The target was a bacterial DUF4435 domain-containing protein.

Target sequence: MAPRTEIIKSKLLLAEGADTFYFFRAACEAFSVDDVQVMDFGGIKDLTTYLKALPLFPGYDKVDTIVIARDAEKNPSTAVSNVKRSLRQMDLPVPLDPFEFEGAAPRVAFVIFPGFRADAKDNTILSAGTLEDLCLEIVRDNTTFECVDQYLECLRSKGRKITRPHKTKLHSYLAGENDFVGLKIGEASRVGAWDWNHIRLTPFKDVIRAM

Starting minibinder sequence: SEDARRFKERLQEFLRDLVEDAEDGGDDEDTRRGNVRLVFRILLAIRDFFQKKARERGEDPDSFNFDFLNEDDFSSGERALLRGAEAQLERALQ

The two are predicted to dock like this:
Amino acid sequence: MAPRTEIIKSKLLLAEGADTFYFFRAACEAFSVDDVQVMDFGGIKDLTTYLKALPLFPGYDKVDTIVIARDAEKNPSTAVSNVKRSLRQMDLPVPLDPFEFEGAAPRVAFVIFPGFRADAKDNTILSAGTLEDLCLEIVRDNTTFECVDQYLECLRSKGRKITRPHKTKLHSYLAGENDFVGLKIGEASRVGAWDWNHIRLTPFKDVIRAM
Amino acid sequence: SEDARRFKERLQEFLRDLVEDAEDGGDDEDTRRGNVRLVFRILLAIRDFFQKKARERGEDPDSFNFDFLNEDDFSSGERALLRGAEAQLERALQ
Repeated sequence: MAPRTEIIKSKLLLAEGADTFYFFRAACEAFSVDDVQVMDFGGIKDLTTYLKALPLFPGYDKVDTIVIARDAEKNPSTAVSNVKRSLRQMDLPVPLDPFEFEGAAPRVAFVIFPGFRADAKDNTILSAGTLEDLCLEIVRDNTTFECVDQYLECLRSKGRKITRPHKTKLHSYLAGENDFVGLKIGEASRVGAWDWNHIRLTPFKDVIRAM
Repeated sequence: SEDARRFKERLQEFLRDLVEDAEDGGDDEDTRRGNVRLVFRILLAIRDFFQKKARERGEDPDSFNFDFLNEDDFSSGERALLRGAEAQLERALQ
């Protein structure tokens, strides 16, 4: 399937990579939001270059809202600072806080995976991690995770070095579910792998609905 | 074609920035491949735009080509990006 390259909607959600792109396509469908166009900006180092390219896409003149989504990785404060720097370099509105809108032409927000800490009541403390960590948190209480943990422990006991433990864990979980075996995170998103009403998704839902 | 002139000017400015960034130490293979891929996406979008316009006018959308860019107007670094992106576009349309 050829990727859509034309801007056809006034509200853009710029996603970091293919899994995040498909995750948000599925999220918009689940939240009944049909006026947001999800676009893949590539890897984290590509954001500024992609923002420079964005005005060259036909249809950009109609854009009134931009949301940028990326992983926190190891340091949420660095992730926030880097998005803010990219926005300043492009003379775009710069939100003070993640998950909040700023400006008016375009309105701009950014969201950071996996979001806010689950054990904190204030929305000012971001968790380190990635989209995989958000997905794991959503499915954490499934009883099959005991088996996944045993499998990974068995691999370690046989000398296997697990260099991407969260990604390995999530994909092992998906492989154990009949409806999700062999699926990437984005594909799993489309066929109902995540409870879209999970409390951890609320900040993302609120931003998408406010676009 | 004012649209063609505008797209060419903006595309050349963008390519110039990419070439300058590569010369300033951003020139590794992952960056080069990412830049070519991004230019490919831009060319595909421009092609879709003009093909849509042709359809609206009752013209043949498949007659579109990138001759309006006139690659002689671009630097060698800019041409390399364009040619890489055009090659990727040709493969995607097969």

All structures and outcomes here were computed rather than measured.

The first mutant carried R41->Q, in the binder's second helix, where the arginine had hydrogen-bonded to the backbone of target D40. Judged against the starting design, the replacement conferred essentially no change in predicted binding. The glutamine rested against target F57, while binder A45 lost its backbone hydrogen bond to target T5. Gains and losses may have cancelled, and the starting design remained the current lead.

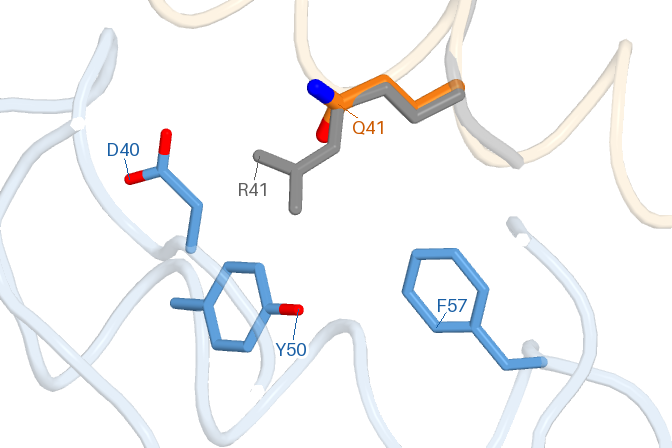
R41->Q is shown near target D40, Y50 and F57, with the old side chain gray, the new one orange and target residues blue. Here and below, any dashes link polar atoms that lie close in one sampled model; the description keeps to bonds found in a majority of the models.

The next mutant combined D48->E and F49->Y, farther along that helix. The aspartate had grazed target T5, and the phenylalanine had lain against target P58. With both introduced, binding was predicted to improve, and this became the current lead. E48 hydrogen-bonded to target T5 despite the nearby negative charge of target E6, while Y49 kept the proline contact. Glutamate's longer reach may have helped, but neither replacement was tested alone.

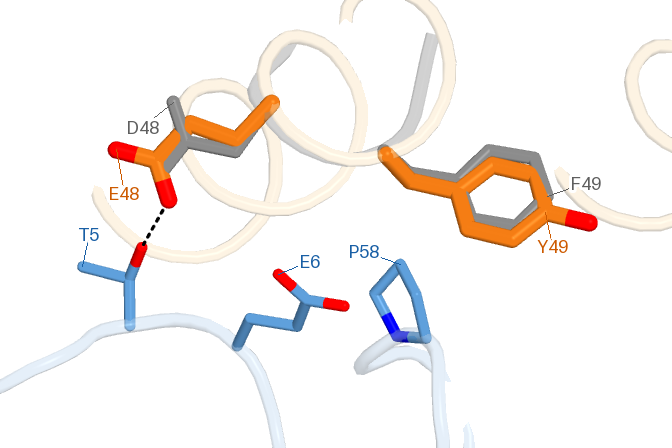
D48->E and F49->Y are shown with target T5, E6 and P58.

L44->F and K52->R followed, changing a leucine that touched target T5 and a lysine salt-bridged to target E6. Relative to the current lead, modelled binding improved, and both were carried forward. F44 reached target A2 as well as T5, and R52 preserved the salt bridge. Either the ring's larger surface or arginine's broader charged group could have contributed.

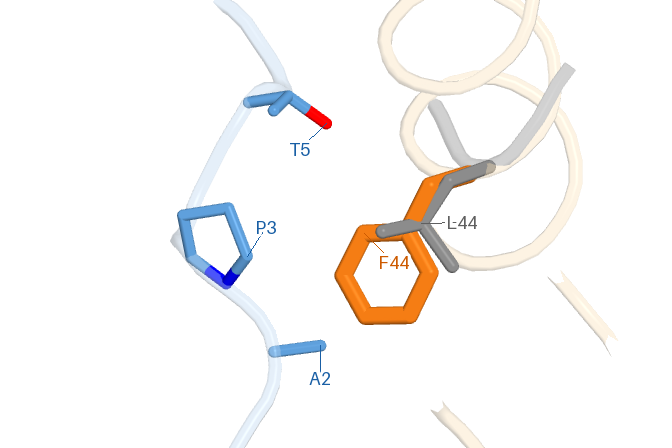
L44->F is shown with target A2, P3 and T5.

Another pair, F44->W and E48->K, altered the ring lying on target A2 and T5 and the glutamate, which now hydrogen-bonded to the backbone of target E6. The pair was neutral with respect to predicted affinity and was not kept. W44 leaned on target R4, while K48 only brushed target E6. Relief of charge repulsion may have offset the lost hydrogen bond.

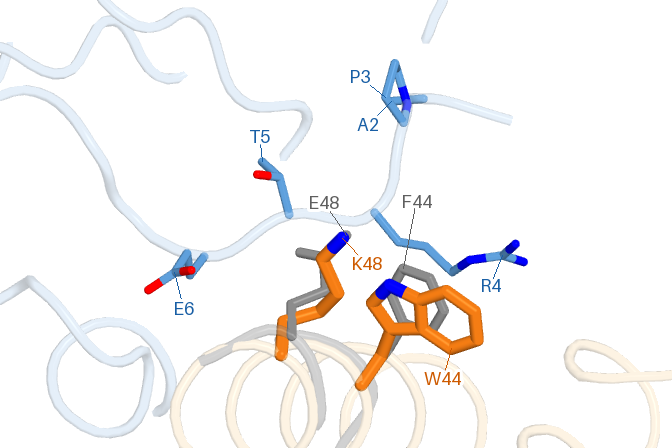
F44->W and E48->K are shown along target A2 through E6.

R41->Q was then tried on the current lead, whose arginine still bonded to the backbone of target D40. This mutant's computed binding was found to be superior, and it became the current lead. Q41 again met target F57, but now binder L38 also reached F57 and binder A45 touched target E6. The smaller, uncharged side chain may have let the helix settle more snugly, a benefit that apparently depended on the intervening replacements.

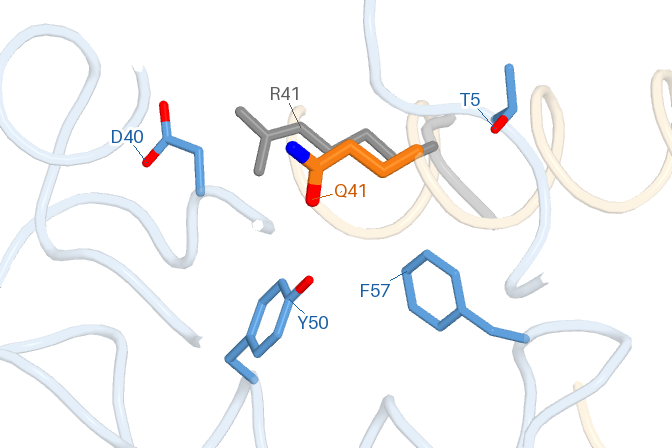
R41->Q is shown with target T5, D40, Y50 and F57.

F44->L restored the original leucine where the phenylalanine now only skimmed target P3 and R4. The effect on predicted binding was neutral, so F44 stayed. The leucine touched target T5, and binder E48 gained a salt bridge to target R4. However, binder R52 approached that same positive charge, and binder A45 lost contact with target E6. A ring at position 44 appeared dispensable.

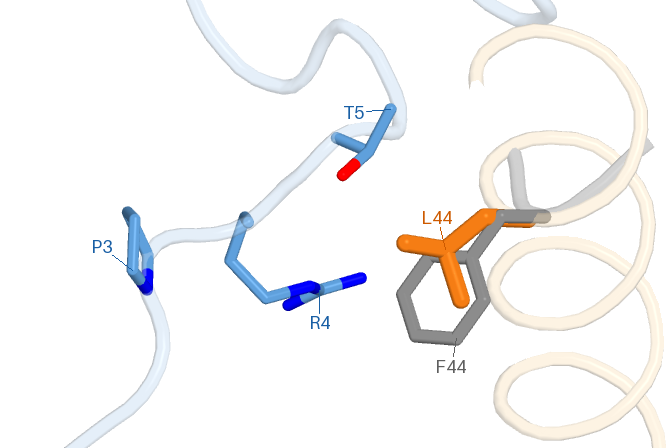
F44->L is shown with target P3, R4 and T5.

N35->Q and Q41->R changed an asparagine that scarcely reached target T49 and the glutamine against target F57. Judged against the current lead, they conferred diminished predicted binding and were dropped. Q35 made no consistent contact. R41 regained the backbone of target D40, and binder R10 formed a salt bridge with target D61, but the binder's L38 and A45 contacts that had arrived with glutamine vanished. This fitted a preference for Q41, although N35->Q may also have mattered.

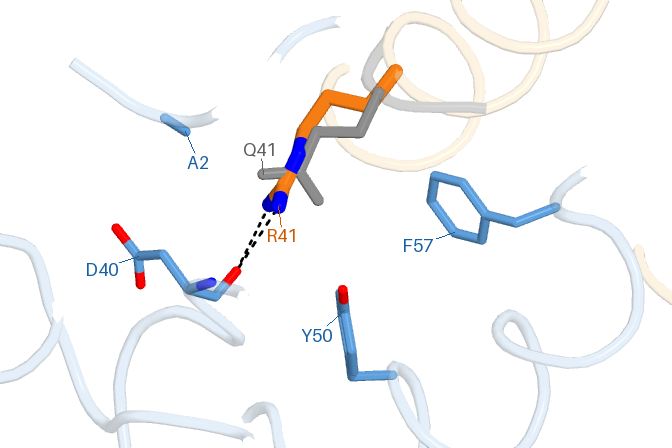
Q41->R is shown with target A2, D40, Y50 and F57.

R37->E reversed the charge of a second-helix residue that hydrogen-bonded to the backbone of target F41. With this replacement, binding was expected to stay about the same, and R37 was retained. Binder E37 and L38 both touched target I44, while L38 left target F57. The new packing may have compensated for the lost contacts.

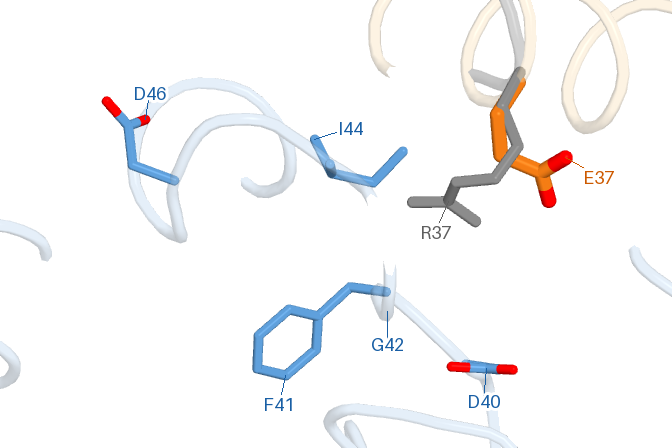
R37->E is shown with target D40, F41, G42, I44 and D46.

F44->Y added a hydroxyl to the ring that lightly touched target P3 and R4. Relative to the current lead, modelled binding was essentially unchanged, and the tyrosine was not adopted. It lay against target A2 and T5. This loop near the target's N-terminus seemed to accommodate several large side chains without favoring any.

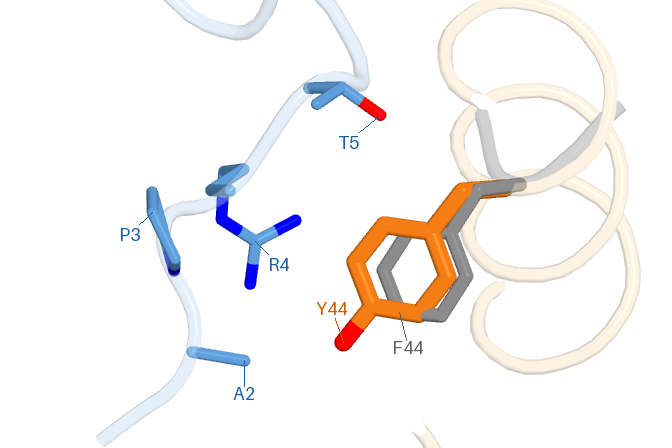
F44->Y is shown with target A2, P3, R4 and T5.

Q41->Y put an aromatic ring in place of the glutamine beside target F57. The replacement sharply reduced predicted affinity and was discarded. Y41 contacted target T5 and F57 and made a backbone hydrogen bond to T5, but binder L38 lost F57. The bulky ring may have disturbed neighboring packing, though the contacts alone did not explain so large a drop.

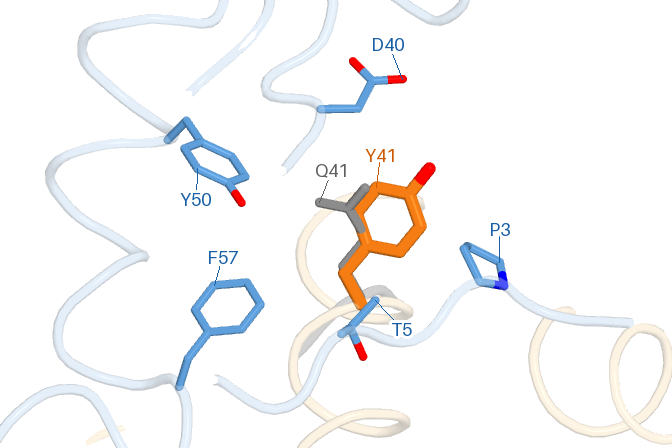
Q41->Y is shown with target P3, T5, D40, Y50 and F57.

R10->S, in the first helix, was paired with E48->R. The arginine had only brushed target P55 and L56, whereas the glutamate had lain against target E6 and bonded to its backbone. Set against the current lead, the mutant's predicted binding was far inferior, and it was left behind. It could not be placed reliably on the target, so no new contacts could explain the loss or assign it to either replacement.

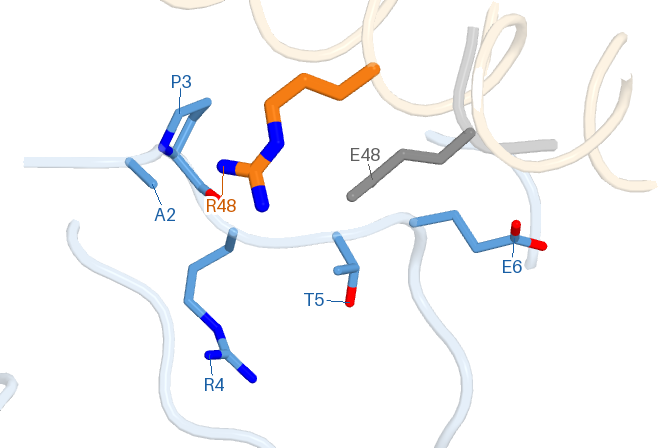
E48->R is shown laid onto the current lead's pose, beside target A2 through E6.

L38->Y and Y49->N changed a leucine nestled among target T49, Y50, A53 and F57, and the ring against target P58. Their effect on computed binding was strongly negative, and neither was kept. Y38 hydrogen-bonded to target D46 but left A53 and F57. N49 hydrogen-bonded to target E6 and still touched P58. Binder I42 picked up target A53, while binder F7 lost P58. The new polar bonds probably could not repay the disrupted hydrophobic fit, though either replacement could have been responsible.

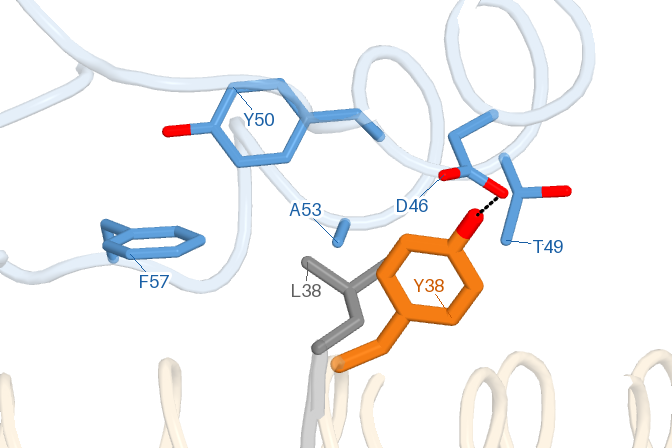
L38->Y is shown with target D46, T49, Y50, A53 and F57.

F40->W and E48->Q changed a phenylalanine with no lasting target contact and the glutamate bonded to the backbone of target E6. They conferred no appreciable change in predicted binding, and the current lead stood. W40 reached target A2, while Q48 touched target R4 and E6 and bonded to the backbone of T5 and E6. Negative charge at position 48 therefore seemed unnecessary.

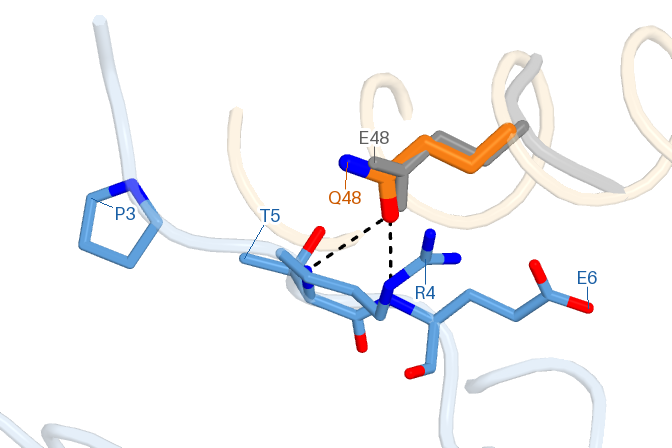
E48->Q is shown with target P3, R4, T5 and E6.

R37->Q and A45->T replaced the arginine bonded to the backbone of target F41 and the alanine tucked against target E6 and F57. With both introduced, binding was predicted to weaken greatly, and they were set aside. Q37 found no stable partner, and T45 hydrogen-bonded to target T5 while still touching F57. The binder shifted: its F7 moved from target P58 to L56, its L38 lost target Y50 and A53, and its R10 paired with target D61. Since position 37 had tolerated glutamate, crowding by the branched threonine was a plausible but unisolated cause.

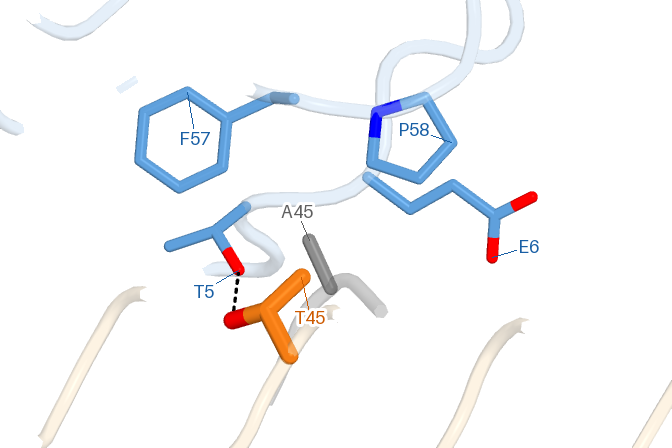
A45->T is shown with target T5, E6, F57 and P58.

L11->R replaced a first-helix leucine that rested on target L56. Relative to the current lead, modelled binding deteriorated severely, so the leucine stayed. No dependable bound arrangement emerged. A long, charged side chain was probably ill suited to this hydrophobic contact.

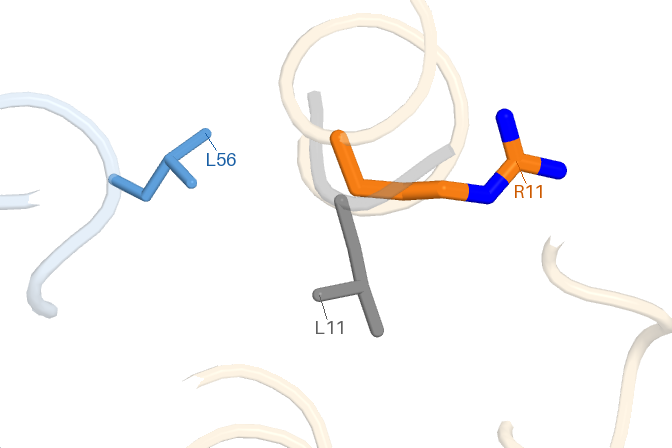
L11->R is shown with target L56.

The best design overall came from the fifth mutant and carried R41->Q, L44->F, D48->E, F49->Y and K52->R. Its predicted binding was far better than that of the starting design.

Final sequence: SEDARRFKERLQEFLRDLVEDAEDGGDDEDTRRGNVRLVFQILFAIREYFQRKARERGEDPDSFNFDFLNEDDFSSGERALLRGAEAQLERALQ

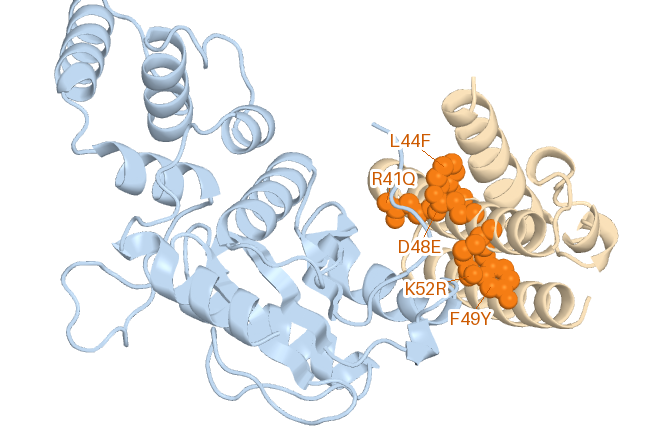
The whole final complex is shown with the target pale blue, the binder pale orange and side chains differing from the start as orange spheres.

Taken together, the predictions favored a hydrophobic binder face covering target A53, L56, F57 and P58. The binder's F7, L11 and F14 supplied it from the first helix, and L38, I42, A45, I46 and Y49 from the second. Around it, binder D21, D30 and R52 formed salt bridges with target K52, K45 and E6, respectively.

The predictions also favored glutamine at binder position 41 once the other replacements were present, and accepted glutamate or glutamine at 48 for hydrogen bonding to the target backbone. Position 44 tolerated leucine or an aromatic ring, and position 37 either charge. They argued against arginine at 11 and tyrosine at 41. On the less certain evidence of paired replacements, they also favored keeping leucine at 38, a small residue at 45 and a ring at 49, and avoiding serine at 10 together with arginine at 48.